Designing a nanobody against a Cordycipitaceae fatty-acid binding domain protein

Our target is a cytosolic fatty-acid binding proteins domain-containing protein from Cordycipitaceae.

Here is its sequence: MSGVGGDPASPNTQASNKRFSSNHFGNIPNAISKKMQDVIIGKYRLSKTENFDAFLAEIGLGYIKRKLAQSTSPEITISRDGDRWTMVTSSALSTSQVSFVLGEDFAEDRQDGVSVTSRVTADENRSNTWTQTQKPGDGKDVTIVREFGDKELKVTSTVNGVTAHRVYVRV

And here is the starting binder, a nanobody: EVQLVESGGGLVQPGGSLRLSCAASGGLSSRDYLGWFRQAPGKEREFVAAIAWSNGLTAYADSVKGRFTISADNSKNTAYLQMNSLKPEDTAVYYCAKIFNLSVSDWGQGTLVTVSS

Computed backbone of the complex, before any changes:
Amino acid sequence: MSGVGGDPASPNTQASNKRFSSNHFGNIPNAISKKMQDVIIGKYRLSKTENFDAFLAEIGLGYIKRKLAQSTSPEITISRDGDRWTMVTSSALSTSQVSFVLGEDFAEDRQDGVSVTSRVTADENRSNTWTQTQKPGDGKDVTIVREFGDKELKVTSTVNGVTAHRVYVRV
Amino acid sequence: EVQLVESGGGLVQPGGSLRLSCAASGGLSSRDYLGWFRQAPGKEREFVAAIAWSNGLTAYADSVKGRFTISADNSKNTAYLQMNSLKPEDTAVYYCAKIFNLSVSDWGQGTLVTVSS
Repeated sequence: MSGVGGDPASPNTQASNKRFSSNHFGNIPNAISKKMQDVIIGKYRLSKTENFDAFLAEIGLGYIKRKLAQSTSPEITISRDGDRWTMVTSSALSTSQVSFVLGEDFAEDRQDGVSVTSRVTADENRSNTWTQTQKPGDGKDVTIVREFGDKELKVTSTVNGVTAHRVYVRV
Repeated sequence: EVQLVESGGGLVQPGGSLRLSCAASGGLSSRDYLGWFRQAPGKEREFVAAIAWSNGLTAYADSVKGRFTISADNSKNTAYLQMNSLKPEDTAVYYCAKIFNLSVSDWGQGTLVTVSS
């Protein structure tokens, strides 16, 4: 179970785990969240990429689709409404959008036609870092780590041990 | 089913210009792009340019930005690629493509462009 420990509440033999129930979703300090919200919300344009073709090939994209995906520089726009985040990835050849609440599973349709169950979590020790898992059920799980900084968004994507790095700059 | 017919290829000297046309038979939806790919001898097919059918938004490969311009005439179901400042490296067979969400659904037969002194 990546990103979330076992936190069931019960009067049974697991009572000590319930008493150690750490902060989840609703316990994150609001003042820090507003500051981190300002670091995360915005528009980002792709600046650097490494090993992305190999990553795309490993998830199963065919040659032409890989070349199209890499032929334009995408922009990512991140916004928030209440607890719901929206991330729009846009290029001249395609636009995709995901909307989610941190820590909650959501359905995502990838551009390769595969429907996955995704979850985005914020790292408790590094709240400016998101980890997304994409689970297709019978295929290769993808892990996407996003590190938000004042001027950059660093994206590390891994599937089957194949890792790509992408750096976006805030615009 | 959409049929794509390219025209306008030929032999041109470095620094010259050519204009390619791609006539589409059949309907293009508001979510389609028409575009161009090219394939030089011994090389893989690569993206050149595309235009969104509904609103004219364009995309270009870095190697052609500033030199090539894609445009569309929706009333004629035709896209055009104006190629200026041509270089020997632009020598290739140019293929028209119908694109939806990073997938090519239809290819043209191709038109040869040769840039040589």

Every structure and outcome that follows is predicted by computation, not measured in the laboratory.

We begin with Ser103Thr + Ser105Asp in the binder's CDR3 loop, numbering sequentially along each chain, and the design ranks about the same as the start. Ser103 hydrogen-bonds to target Lys65, whereas threonine only grazes target Lys65 and Leu68. Position 105 makes no lasting contact either way. The start remains the running best.

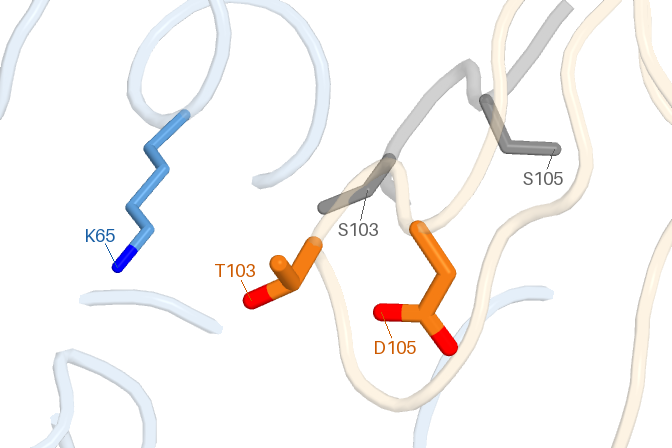
Ser103Thr + Ser105Asp with target Lys65, showing old side chains in gray, new ones in orange and target residues in blue. In every panel, a dashed line is a polar contact in that particular model; some don't hold up in repeat predictions, and the text doesn't count them.

With Leu102Ala, predicted affinity is lower. The binder's leucine rests against target Leu68, Ala69, Leu93, Ser94 and Gln111, and with alanine the binder can no longer be placed reliably. Presumably a methyl group is too small to cover this partly hydrophobic patch. We keep the leucine.

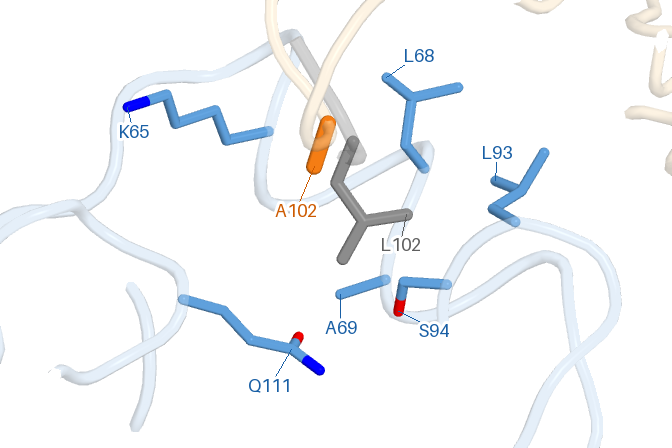
Leu102Ala with target Lys65, Leu68, Ala69, Leu93, Ser94 and Gln111.

Leu57Gly + Ser105Gln leaves the ranking essentially unchanged. Binder position 57, in CDR2, only brushes target Ala92 before and after, and position 105 still finds no steady partner. The binder's Tyr33 gains hydrogen bonds to the backbone of target Leu93 and Ser94, but with no net benefit, so neither change is kept.

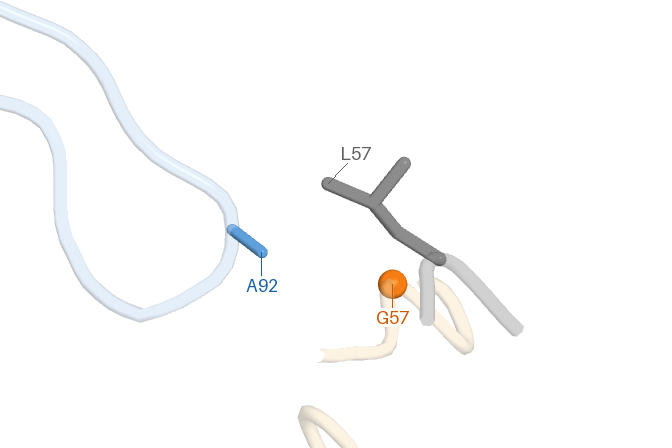
Leu57Gly with target Ala92.

Next comes Gly56Arg + Ser103Thr + Ser105Gln, which ranks level with the start. Binder positions 56 and 105 hold no steady contact, and this time Thr103 preserves serine's hydrogen bond to target Lys65, as its hydroxyl allows. We stay with the starting sequence.

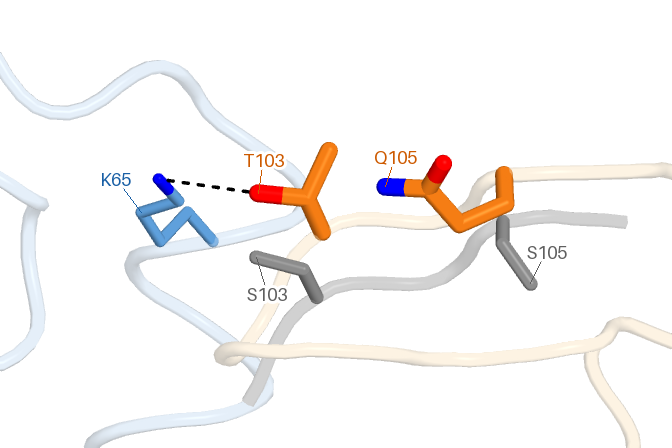
Ser103Thr + Ser105Gln with target Lys65.

With Tyr33Thr, in CDR1, the modelled interaction gets stronger. The tyrosine lies against target Ala92 and Leu93 and hydrogen-bonds to the Ala92 backbone. Threonine keeps the bond and gives up the packing, while the binder's Ala52 and Leu57 now settle against Ala92. My reading is that removing the bulky ring lets CDR2 approach this target loop. This becomes the running best.

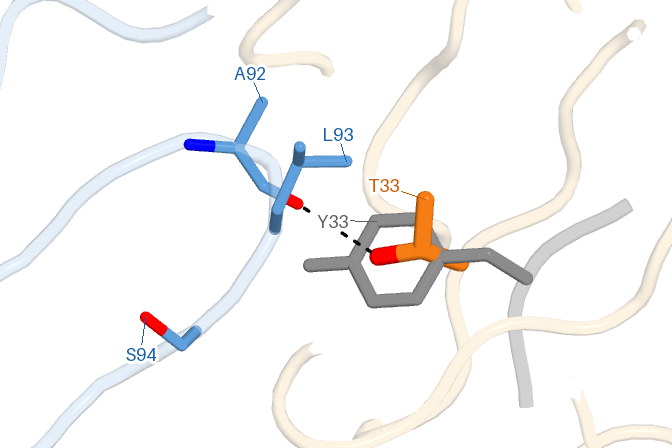
Tyr33Thr with target Ala92, Leu93 and Ser94.

Asn101Gln + Ser103Asn is predicted to stabilize the complex. The binder's Asn101 only skims the target, but glutamine, a carbon longer, presses against target Ser94 and hydrogen-bonds to the backbone of target Thr95. Binder Ser103 has only a faint contact with target Lys65 in the running best, and asparagine restores a hydrogen bond. Extra reach may help at either position, though we cannot divide the credit. Both changes carry forward.

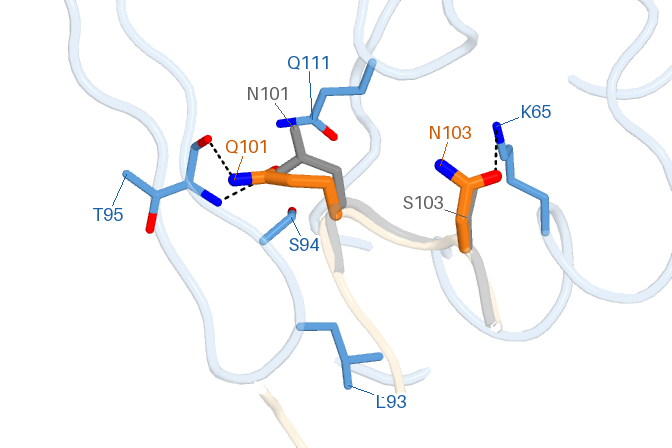
Asn101Gln + Ser103Asn with target Lys65, Leu93, Ser94, Thr95 and Gln111.

Thr33Tyr + Gln101Asn + Asn103Thr ranks worse than the running best. The binder's Tyr33 regains its packing and Thr103 still bonds to target Lys65, but Asn101 lets go of target Ser94 and Thr95. Binder Leu102 also loses its contact with target Val4 and a backbone hydrogen bond with target Leu93. This design largely undoes the changes we have accepted, and we set it aside.

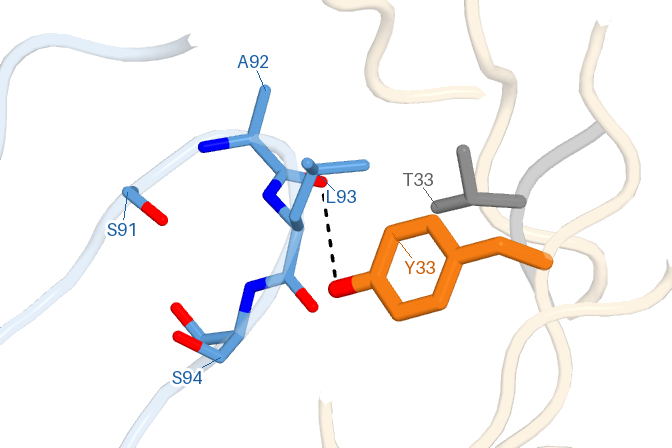
Thr33Tyr with target Ser91, Ala92, Leu93 and Ser94.

For Thr33Ile + Leu102Arg + Asn103Ser, predicted affinity is far lower. The binder's placement is too uncertain for us to read new contacts. Isoleucine lacks the hydroxyl that threonine can offer the backbone of target Ala92, and arginine brings a charge where leucine meets target Leu68, Ala69 and Leu93. Either could hurt, but no change is isolated here, and none is kept.

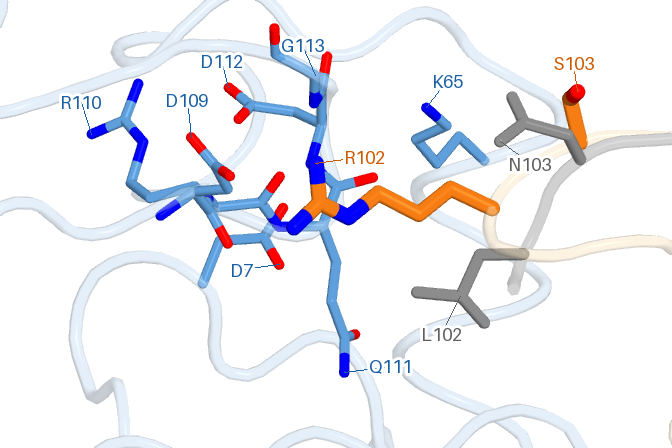
Leu102Arg + Asn103Ser laid onto the earlier design's pose, with target Asp7, Lys65 and Asp109 through Gly113.

Thr33Ser + Leu57Ile + Thr58Arg makes no clear difference to the ranking. The binder's Ser33 keeps the hydrogen bond to the backbone of target Ala92, Ile57 leans on that alanine as leucine does, and position 58 stays at its fringe. Binder Leu102 loses target Val4 without evident net cost. Either small hydroxyl side chain seems to serve at 33, and the running best stands.

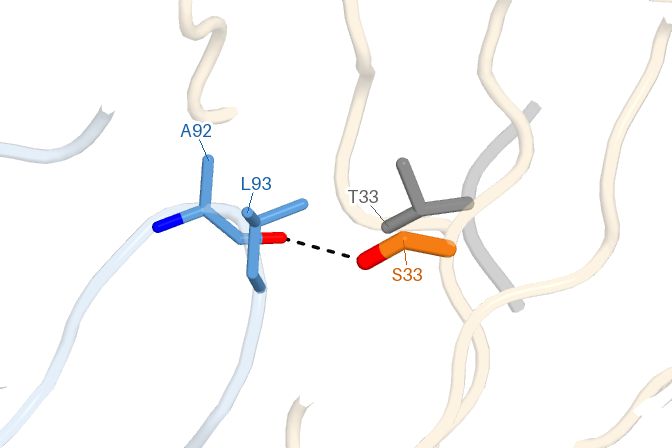
Thr33Ser with target Ala92 and Leu93.

Now take Asn55Gln + Gln101Gly + Leu102Phe, which ranks better. Binder position 55 has no stable contact in either form, but CDR3 rearranges. Gly101 gives up glutamine's contacts and takes over from position 102 the backbone pairing with target Leu93. Phe102 pairs its backbone with target Gln111 instead, and nestles among target Ala69, Leu93, Gln111 and Asp112. Glycine's flexibility may permit this arrangement, though its role is not isolated. All three changes enter the running best.

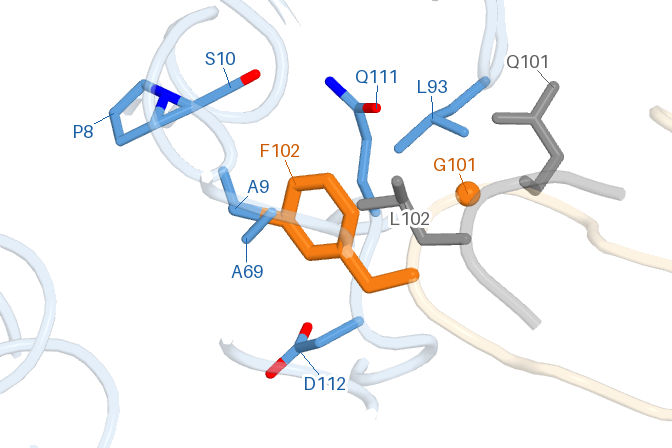
Gln101Gly + Leu102Phe with target residues including Ala69, Leu93, Gln111 and Asp112.

With Gln55Asp + Leu57Gly + Phe102Leu, the modelled interaction gets much weaker. The binder's Leu57 now lies against target Ser91 and Ala92, and glycine forfeits that packing, which may explain why removing the leucine seemed harmless earlier, when it hardly made contact. Binder Asp55 merely grazes Ala92, and Thr33 loses its bond to it. The binder's Leu102 still packs broadly but lacks the backbone bond with target Gln111. We cannot assign the blame, and we keep the running best.

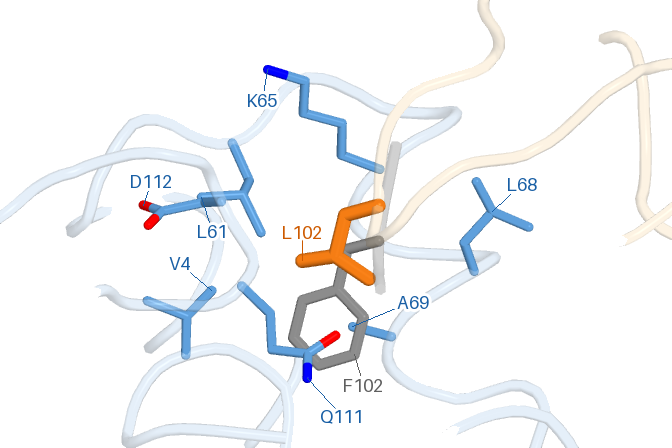
Phe102Leu with target Val4, Leu61, Lys65, Leu68, Ala69, Gln111 and Asp112.

Thr33Gly + Ala52Ser gives higher predicted affinity. In place of threonine's bond to target Ala92, the binder's Gly33 pairs backbone to backbone with target Leu93. Binder Ser52 keeps alanine's packing against Ala92 and adds a backbone bond to it. Nearby, binder Arg31 meets target Thr95 and pairs with its backbone, and binder Gln55 bonds to target Ser90, while framework Phe37 and Glu44 release target Ile64 and Tyr63. Close main-chain pairing appears to outweigh those losses. We carry both changes forward.

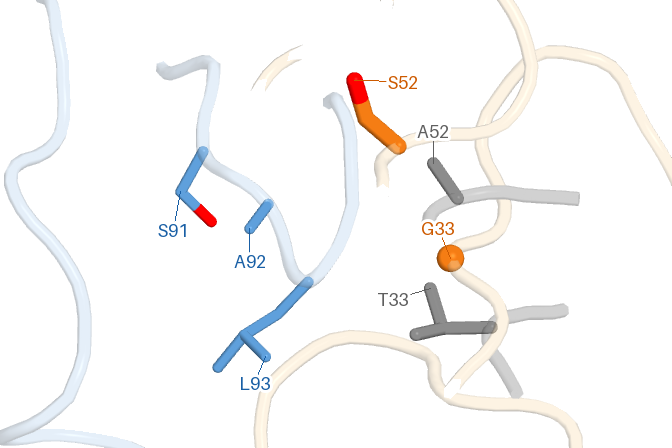
Thr33Gly + Ala52Ser with target Ser91, Ala92 and Leu93.

Gly101Asn is predicted to destabilize the complex severely. The glycine's backbone hydrogen-bonds to target Ser94, whereas asparagine makes only glancing contacts. Binder Arg31 and Gly33 lose their backbone bonds to the target, and binder Phe100 comes off Ser94, although Phe102 gains contact with target Leu68 and Ser94. Because this change comes alone, we learn that glycine matters here, probably because this close fit needs its small size or unusual backbone angles. Glycine stays.

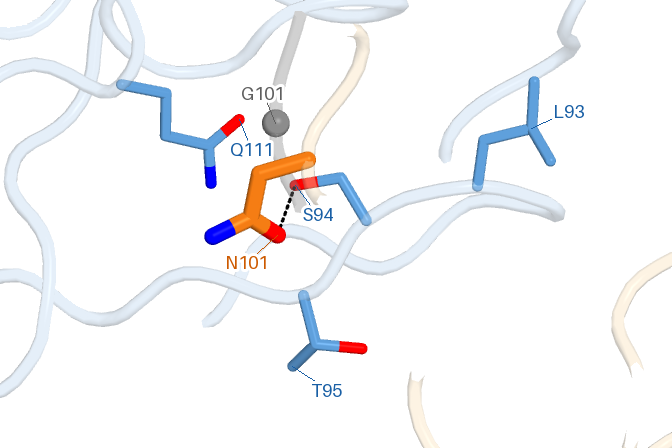
Gly101Asn with target Leu93, Ser94, Thr95 and Gln111.

The design with Gly33Asn + Ala50Glu ranks far worse. Both new side chains contact target Leu93, and Glu50 hydrogen-bonds to target Ser71. But the binder shifts, regaining its framework contacts with target Ile64 and Tyr63 while its residues 31, 33 and 52 lose their backbone pairing. The added bulk plausibly props the binder away from the target loop, so we keep neither change.

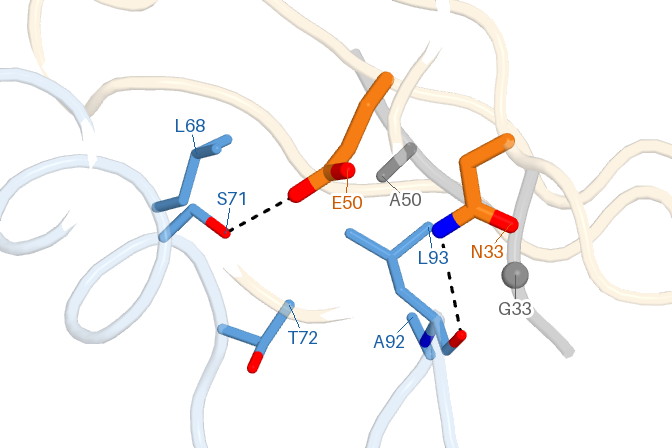
Gly33Asn + Ala50Glu with target Leu68, Ser71, Thr72, Ala92 and Leu93.

After Thr58Arg + Phe102Leu, predicted affinity is about the same. Binder position 58 remains marginal to target Ala92. Leucine at 102 trades target Leu61 and Leu93 for Lys65 and Leu68, and retains the backbone bond with target Gln111. So the aromatic ring seems dispensable here, which also cautions us against blaming Phe102Leu alone for the earlier drop. The running best is unchanged.

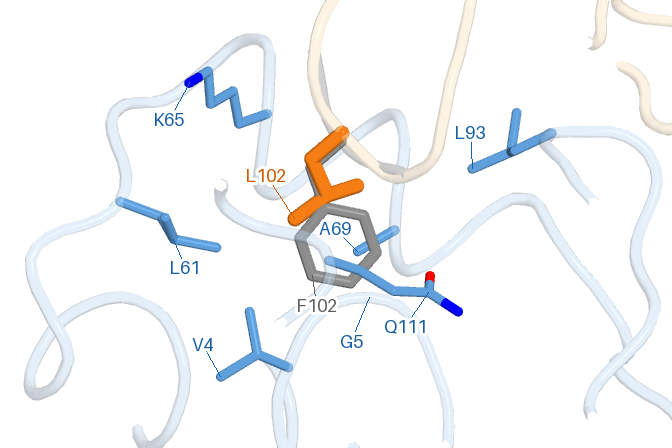
Phe102Leu with target residues including Leu61, Lys65, Ala69, Leu93 and Gln111.

With Arg31Tyr + Gly33Leu, the modelled interaction gets far weaker. In the running best, these CDR1 positions pair with the backbone of target Thr95 and Leu93, respectively, but the variant has no trustworthy placement. Crowding by leucine would fit what we have seen at 33, although the tyrosine may contribute too. Both changes are dropped.

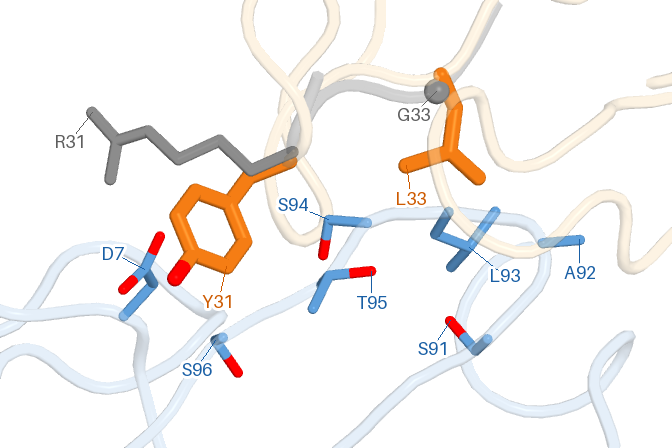
Arg31Tyr + Gly33Leu laid onto the earlier design's pose, with target Asp7 and Ser91 through Ser96.

The best design overall therefore carries Tyr33Gly + Ala52Ser + Asn55Gln + Asn101Gly + Leu102Phe + Ser103Asn. It ranks far better than the start, and its interface is predicted with confidence.

Here is its sequence: EVQLVESGGGLVQPGGSLRLSCAASGGLSSRDGLGWFRQAPGKEREFVAAISWSQGLTAYADSVKGRFTISADNSKNTAYLQMNSLKPEDTAVYYCAKIFGFNVSDWGQGTLVTVSS

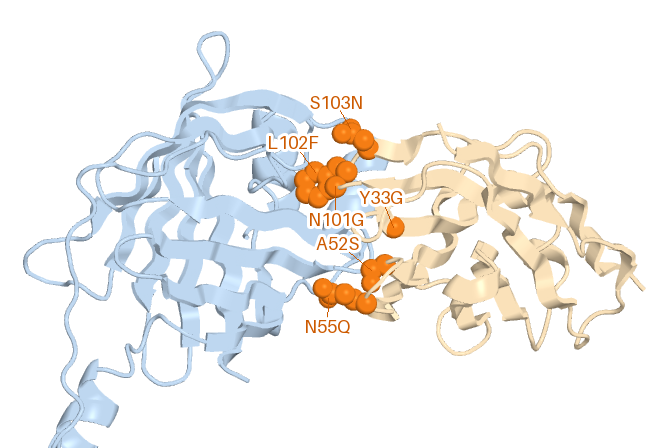
The whole final complex, with the target pale blue, the binder pale orange and the side chains that differ from the start as orange spheres.

So what does this target want? The predictions favor a binder whose main chain lies close along target Ala92 through Thr95, hydrogen-bonding through the backbone of binder positions 31, 33, 52 and 101. That arrangement goes with glycine at 101 and small residues at 33 and 52, best seen as glycine and serine together. Alongside them, the binder's polar Gln55 bonds to target Ser90 and Thr95, its Leu57 covers target Ser90 and Ser91, and its Phe100 rests on target Ser94.

They also favor a large hydrophobic side chain at binder position 102, phenylalanine or leucine, between target Ala69 and Gln111. The binder's Phe47, Ala59 and Ile99, never varied here, supply nonpolar packing around target Leu68, Ser71 and Thr72, and a small polar residue at 103 can reach target Lys65. Binder positions 56, 58 and 105 appear indifferent to the changes tried.

What the predictions suggest avoiding is alanine, and possibly a charge, at binder position 102, the loss of Leu57 once it is engaged, and above all added bulk at 101 or around 33 and 50, where new side-chain contacts seem a poor exchange for backbone hydrogen bonds.